The target is a DUF7660 family protein from unclassified Paenibacillus, and the chain modelled here may be one domain of a longer protein. DUF means "domain of unknown function", so its biology offers little guidance.

Target sequence: MGKPNDLIDHIKTKEDFIQFVSLLRDNLAHKPEEWENRALADYFDAIESWMQDMDGFYQNQNKETPADASWQLFASILMAAKYYE

The site is mostly helical. Pro4, Ile8, Glu33, Glu34, Trp50, Asp53, Gly56, Phe57, Gln59, Asn60, Ser76, Met79, Ala80 and Tyr83 lie in helices, while Lys3, Glu36, Tyr84 and Glu85 lie in loops. It therefore pairs a greasy patch with many acidic side chains.

The binder is a nanobody, a single antibody domain that makes contact through three loops, CDR1, CDR2 and CDR3. Residues are numbered sequentially along each chain.

Starting nanobody: EVQLQASGGGLVQAGGSLRLSCAASGRTSSIHKTAWFRQAPGKEREFVTAIRLSDGKTSYTDSVKGRFTISRDNAKNTVYLEMNSLKPEDTAVYYCATLLKGVLGRFSNEELYSYWGQGTQVTVSS

Predicted starting complex, target first:
Amino acid sequence: MGKPNDLIDHIKTKEDFIQFVSLLRDNLAHKPEEWENRALADYFDAIESWMQDMDGFYQNQNKETPADASWQLFASILMAAKYYE
Amino acid sequence: EVQLQASGGGLVQAGGSLRLSCAASGRTSSIHKTAWFRQAPGKEREFVTAIRLSDGKTSYTDSVKGRFTISRDNAKNTVYLEMNSLKPEDTAVYYCATLLKGVLGRFSNEELYSYWGQGTQVTVSS
């Protein structure tokens, strides 16, 4: 998760986010074995579950959960939903 | 902090049944999943089964599927492992462990689990 987190740290704009989504889609097409949540229903369940639990992620790193929505936060949610089950 | 107490082990003949319990205390609202791992003598500890506490979704390693059933009682902060059709190869110390909310990775990877019970011995004689 370090390398994807480094990419997410650099997302500032809507255009950055669009590019991120494109990379994520290509990753699913070319490396589906990396995805725990490959069915659409599983991915949405993962988004919901992650958003309910994400305070733990930040607490485990001695960080505060972001207070405001941002393109960076949205990207982090989509990346986590790839794995969170 | 979470504390886990595993219990219910014992000696049974092949084909028999046991029910293990894992009682959690402390900050139990922080728990995402509870899992059972087991370690046979001379072997590495291995994943057996897990349950997601929010909705009860379960996972099993192939060798126990159909014979073991994991369940939860959230009111008692307790997770159970019902072991049926036991075989000598099920002989091991069984450990329960908790995976905290917001931890990413494969839940079969024991390194991701923050809190562990002391283990309970299961011995299956032929």

Structures and outcomes alike are computed: the verdicts below come from predicted interfaces, not from measured affinities. Each trial makes its substitutions in the best design so far, called the reference, and a variant replaces the reference only if it is predicted to bind better.

Trial 1: Is it correct to say that the L100D and V103A variant outperforms the reference in predicted binding? Both positions are in CDR3. Leu100 only grazes the target's Asn60, and Val103 makes light contact with Asn60 and Tyr84.

Result: Correct; it is predicted to outperform the starting design and becomes the reference. Asp100 now hydrogen-bonds to Asn60, while Ala103 lightly meets Trp50 and Tyr84. Elsewhere, the binder's Lys33 gains a salt bridge with Glu85, and Arg52 trades its salt bridge with Asp45 for packing against Glu85. A polar side chain probably suits polar Asn60 better than leucine does, though the pair can't be separated.

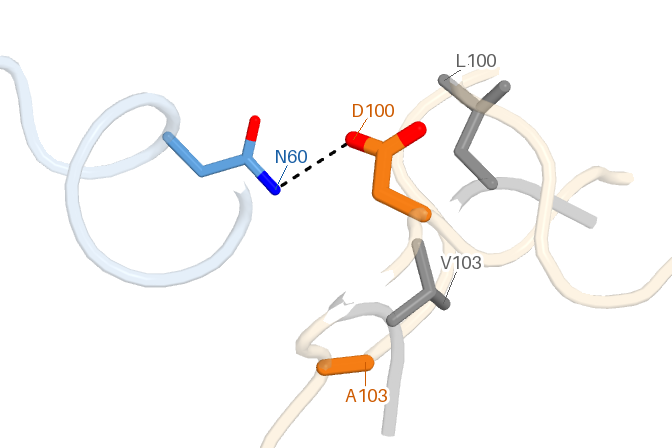
Close-up of L100D and V103A with the target's Asn60; the old side chains are gray, the new ones orange and the target blue. Dashes in these pictures mark polar contacts in a single prediction; some don't hold up in repeat predictions, and the text doesn't count them.

Trial 2: Would A103V plus G105L disrupt predicted binding? Both sit in CDR3. In the reference, Ala103 lightly meets Trp50 and Tyr84, and Gly105 lies just within reach of Tyr83.

Result: Yes, binding is predicted to be badly disrupted, and the reference stays. Val103 shifts to light contact with Asn60 and Tyr84, and Leu105 gains nothing beyond the same slight touch on Tyr83. Meanwhile His32 loses its hydrogen bonds to Tyr84 and the Glu85 backbone, and Lys33 loses its salt bridge with Glu85. One plausible reading is that the added bulk finds no partner to pay for it.

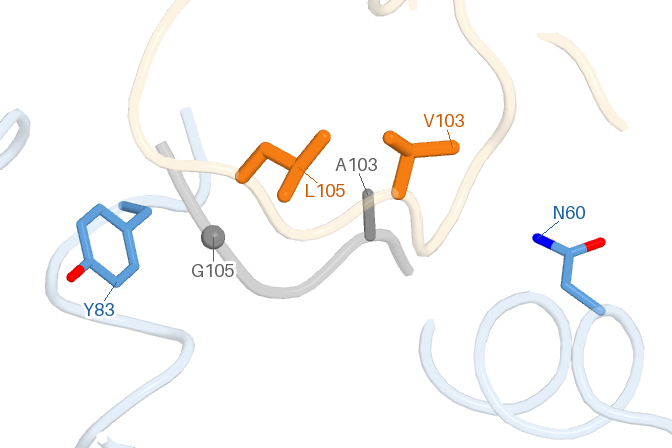
Close-up of A103V and G105L with the target's Asn60 and Tyr83.

Trial 3: For the D100L and F107D variant, what is the direction of any change in predicted binding? Asp100 hydrogen-bonds to Asn60. Phe107, further along CDR3, lies against Glu36 and Glu85.

Result: Downward; binding is predicted to deteriorate, and the reference stays. Leu100 still packs against Asn60 but without the hydrogen bond. Asp107 ends up near Glu85, and two negative charges so close probably repel each other. Leu104 also gives up its contact with Pro4, although it picks up Tyr84.

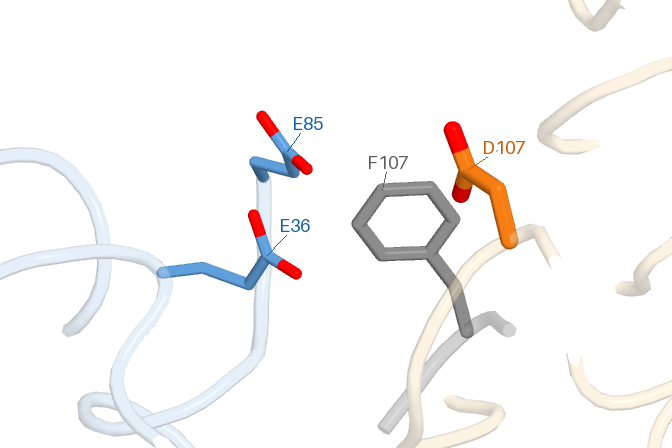
Close-up of F107D with the target's Glu36 and Glu85.

Trial 4: Is it correct to say that the H32R and A103V variant outperforms the reference in predicted binding? His32, in CDR1, stacks against Tyr84 and hydrogen-bonds both to it and to the backbone of Glu85. Ala103 makes only light contact with Trp50 and Tyr84.

Result: Incorrect; it is predicted to underperform, and the reference stays. Arg32 forms a salt bridge with Asp53 and still rests on Tyr84, and Leu104 gains Trp50 and Tyr84. Against that, Lys57 loses its salt bridge with Glu85, and Asp100 its hydrogen bond to Asn60. The new charge pair apparently doesn't repay what is lost around it.

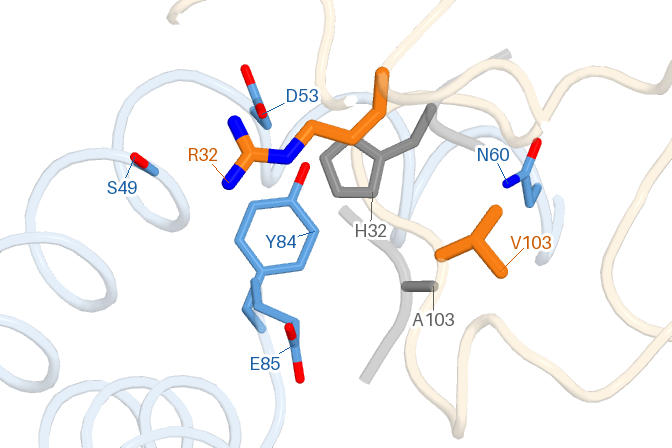
Close-up of H32R and A103V with the target's Ser49, Asp53, Asn60, Tyr84 and Glu85.

Trial 5: Would H32Y plus G105D disrupt predicted binding? His32 has the same stacking and hydrogen bonds as before, and Gly105 in CDR3 scarcely meets Tyr83.

Result: Yes, the predicted disruption is large, and the reference stays. Tyr32 keeps the aromatic contact with Tyr84 but none of histidine's hydrogen bonds, a likely part of the cost. Asp105 settles against Pro4. Leu104 gains Ile8 and Trp50, yet Asp100 lets go of Asn60 and Arg106 lets go of Glu33 and Glu34.

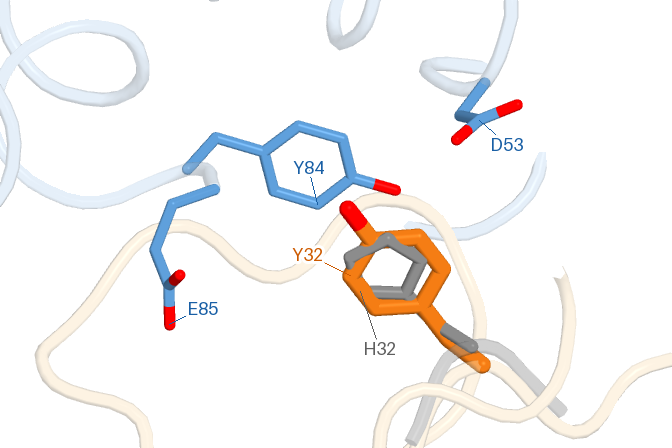
Close-up of H32Y with the target's Asp53, Tyr84 and Glu85.

Trial 6: For the D100Q and L104I variant, what is the direction of any change in predicted binding? Asp100 hydrogen-bonds to Asn60. Leu104, also in CDR3, is buried against Pro4, Phe57, Met79 and Ala80.

Result: Upward; binding is predicted to improve, and this variant becomes the reference, with Gln100, Ala103 and Ile104. Gln100 packs against Asn60 instead of hydrogen-bonding to it. Ile104 keeps all of leucine's partners and adds Trp50 and Tyr83, so a fuller greasy contact may explain the gain, though glutamine's share is unknown.

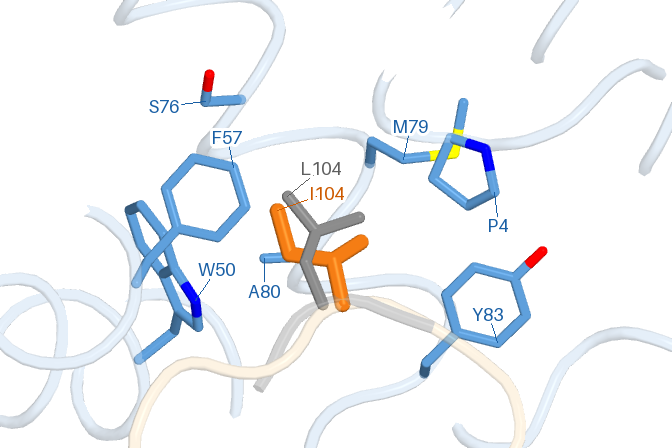
Close-up of L104I with the target's Pro4, Trp50, Phe57, Ser76, Met79, Ala80 and Tyr83.

Trial 7: Is it correct to say that the R52G and G105P variant outperforms the reference in predicted binding? Arg52, in CDR2, hydrogen-bonds to the backbone of Glu85 and lies along that residue. Gly105 is only marginally in contact with Tyr83.

Result: Incorrect; it is predicted to underperform by a wide margin, and the reference stays. Gly52 has no side chain with which to hold Glu85, a probable contributor. Pro105 does pack against Tyr83, but Phe107 comes away from Glu36 and Glu85, and Ile104 from Pro4.

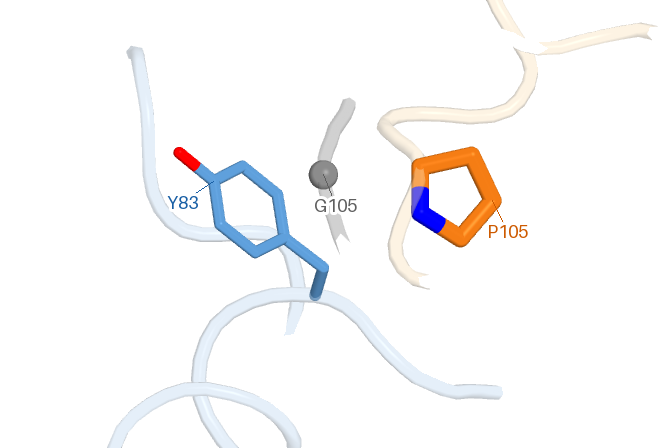
Close-up of G105P with the target's Tyr83.

Trial 8: Would G105F plus F107V disrupt predicted binding? Gly105 makes faint contact with Tyr83, while Phe107 lies against Glu36 and Glu85.

Result: Yes, binding is predicted to be severely disrupted, and the reference stays. Phe105 finds Pro4, and Arg106 gains a salt bridge with Glu36. Val107, however, only skims the two glutamates that phenylalanine covered, perhaps because it is smaller.

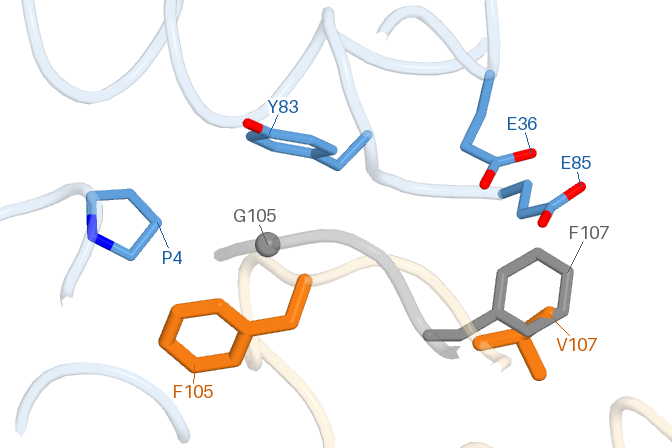
Close-up of G105F and F107V with the target's Pro4, Glu36, Tyr83 and Glu85.

Trial 9: For the K101N and G102Y variant, what is the direction of any change in predicted binding? These neighbors are in CDR3. Lys101 packs against Asp53, and the backbone of Gly102 hydrogen-bonds to Trp50 and Tyr84.

Result: Downward, and steeply, by prediction; the reference stays. The model can't place this variant reliably, so there are no new contacts to interpret. Asparagine does lack the positive charge that lysine offers Asp53, which may matter.

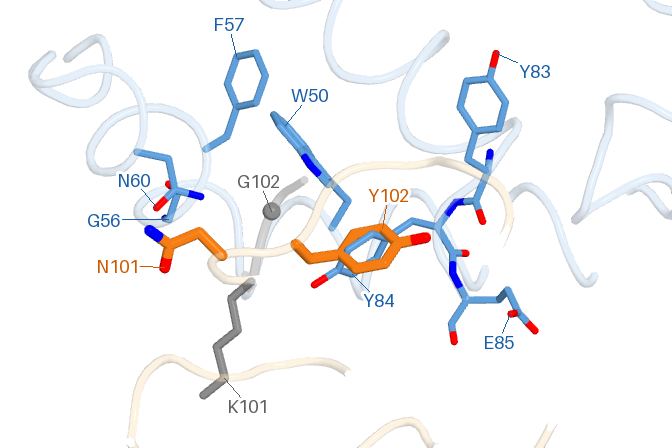
Close-up of K101N and G102Y, with the variant laid onto the earlier design's pose, and the target's Trp50, Gly56, Phe57, Asn60, Tyr83, Tyr84 and Glu85.

Trial 10: Is it correct to say that the K33H and G102V variant outperforms the reference in predicted binding? Lys33, in CDR1, makes a salt bridge with Glu85. Gly102 contributes its backbone hydrogen bonds to Trp50 and Tyr84.

Result: Incorrect; it is predicted to fall far short, and the reference stays. Again the model settles on no trustworthy arrangement, so the contacts can't explain the loss. Valine's added bulk where glycine had no side chain is one possible cause.

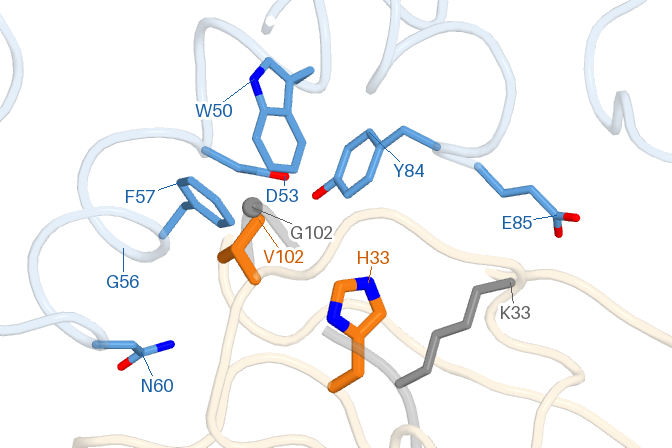
Close-up of K33H and G102V with the target's Trp50, Asp53, Gly56, Phe57, Asn60, Tyr84 and Glu85.

Trial 11: Would K33H plus F107N disrupt predicted binding? Lys33 holds Glu85 through its salt bridge, and Phe107 covers Glu36 and Glu85.

Result: Yes, the predicted loss is large, and the reference stays. His33 makes no lasting contact with the target, and Asn107 has only a slight one with Glu85. Arg106 gains a salt bridge with Glu36, which evidently isn't enough. Histidine carries a positive charge less readily than lysine, a likely handicap beside Glu85.

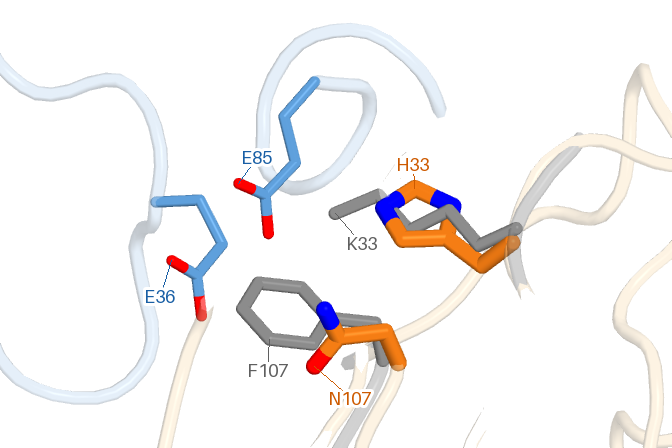
Close-up of K33H and F107N with the target's Glu36 and Glu85.

Trial 12: For the K33A and G102M variant, what is the direction of any change in predicted binding? The old residues are the CDR1 lysine paired with Glu85 and the CDR3 glycine whose backbone hydrogen-bonds to Trp50 and Tyr84.

Result: Downward by a large margin, as predicted, and the reference stays. No dependable pose emerges, so new contacts can't be described. Alanine has no charge to offer Glu85, which may be part of the problem.

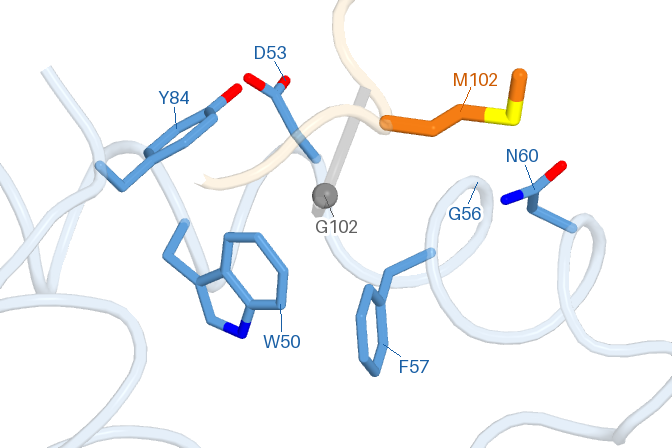
Close-up of G102M with the target's Trp50, Asp53, Gly56, Phe57, Asn60 and Tyr84.

Trial 13: Is it correct to say that the H32N and R106H variant outperforms the reference in predicted binding? His32 stacks on Tyr84 and hydrogen-bonds to it. Arg106, in CDR3, packs against Tyr83.

Result: Incorrect; it is predicted to be much weaker, and the reference stays. His106 does well on paper, keeping Tyr83 and adding packing and a hydrogen bond with Glu36. Asn32 merely brushes Tyr84 and Glu85, and its lack of an aromatic ring is the likelier weakness.

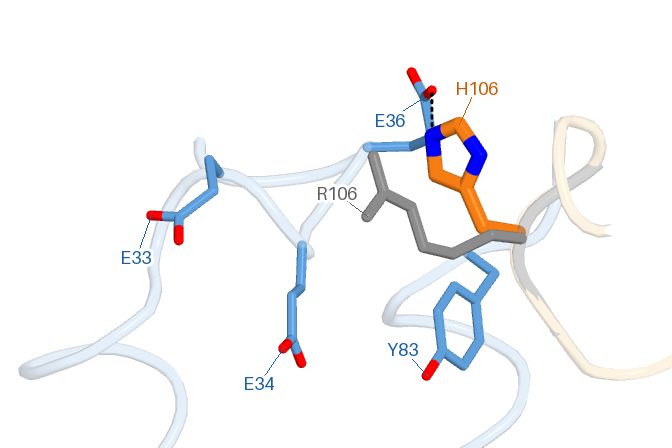
Close-up of R106H with the target's Glu33, Glu34, Glu36 and Tyr83.

Trial 14: Would R52A plus E111P disrupt predicted binding? Arg52 hydrogen-bonds to the backbone of Glu85 and packs against it. Glu111, late in CDR3, is in slight contact with Lys3.

Result: Yes, binding is predicted to be disrupted, and the reference stays. Neither Ala52 nor Pro111 keeps a stable contact, and Ile104 loses Pro4. Alanine is too short and nonpolar to replace arginine's hold on Glu85, which probably accounts for some of the drop.

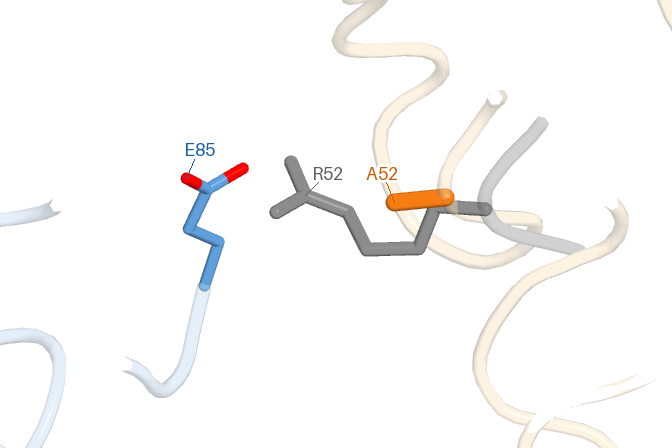
Close-up of R52A with the target's Glu85.

Trial 15: For the H32L and K101I variant, what is the direction of any change in predicted binding? His32 stacks on and hydrogen-bonds to Tyr84, and Lys101 packs against Asp53.

Result: Downward; the predicted deterioration is large, and the reference stays. The modelled placement is too uncertain to read contacts from. Both replacements are purely greasy, a doubtful match for a tyrosine hydroxyl and an aspartate.

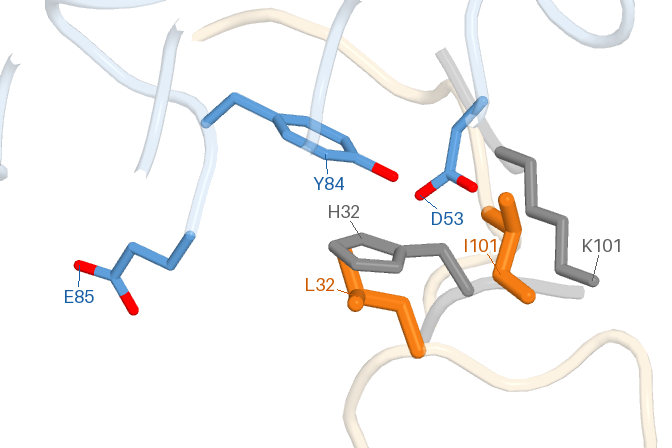
Close-up of H32L and K101I with the target's Asp53, Tyr84 and Glu85.

Trial 16: Is it correct to say that the Q100L and A103V variant outperforms the reference in predicted binding? Gln100 packs against Asn60, and Ala103 has a light contact with Tyr84.

Result: Incorrect; it is predicted to underperform, and the reference stays. Leu100 now only grazes Asn60, perhaps because a greasy side chain suits that polar residue less well. Val103 lightly meets Asn60 and Tyr84. The Lys101 backbone gains a hydrogen bond to Asn60, but Lys33 loses its salt bridge with Glu85, and Ile104 loses Pro4.

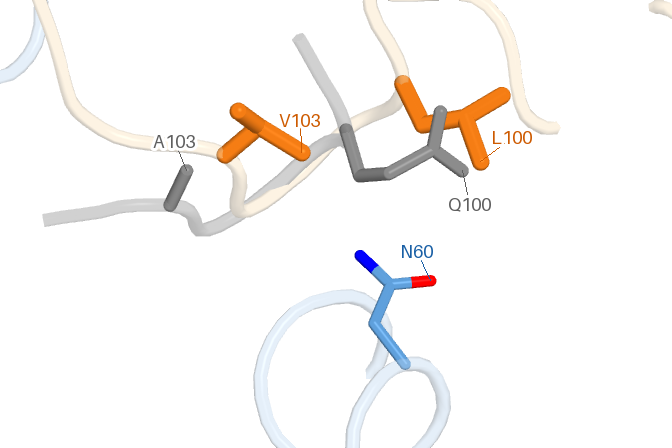
Close-up of Q100L and A103V with the target's Asn60.

The best design overall is thus the variant from trial 6, which differs from the starting nanobody by L100Q, V103A and L104I. It is predicted to bind better than the start, with a confidently modelled interface.

Final nanobody: EVQLQASGGGLVQAGGSLRLSCAASGRTSSIHKTAWFRQAPGKEREFVTAIRLSDGKTSYTDSVKGRFTISRDNAKNTVYLEMNSLKPEDTAVYYCATLQKGAIGRFSNEELYSYWGQGTQVTVSS

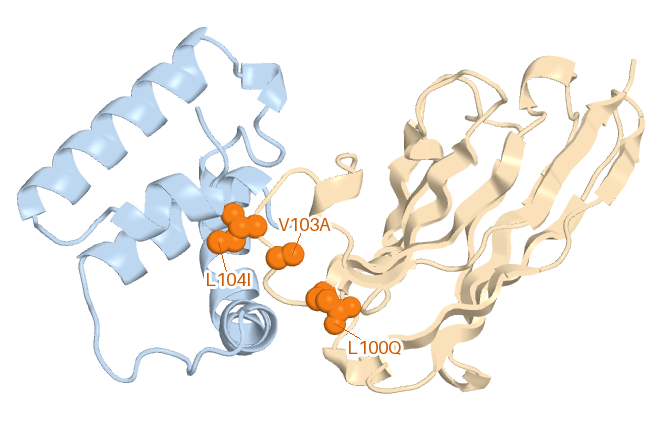
The whole final complex, with the target pale blue, the binder pale orange and the side chains that differ from the start shown as orange spheres.

What does this target want from a binder? Every trial pairs two substitutions, so these lessons are what the predictions favor, not proof about single residues.

The greasy patch formed by Pro4, Trp50, Phe57, Met79, Ala80 and Tyr83 wants a branched, nonpolar side chain, and Ile104 fills that role. Glu85 wants positive charge: Lys33, Lys57 and Arg52 all engage it, and every variant that replaces Lys33 or Arg52 is predicted to be worse. Lys101 beside Asp53 follows the same logic.

Tyr84 favors a side chain that both stacks and hydrogen-bonds, as His32 does; arginine, tyrosine, asparagine and leucine all appear in losing variants there. Phe107 is best left as a broad aromatic cover over Glu36 and Glu85, and an acidic residue there looks especially unwise. Near Asn60, position 100 favors a polar side chain, with glutamine in the best design and leucine in none of the improved ones.

Finally, small residues matter. Gly102, whose backbone hydrogen-bonds to Trp50 and Tyr84, and Gly105 are best kept as glycine, since every variant replacing either is predicted to be far worse. Position 103 favors alanine over valine, though valine was never tried there alone.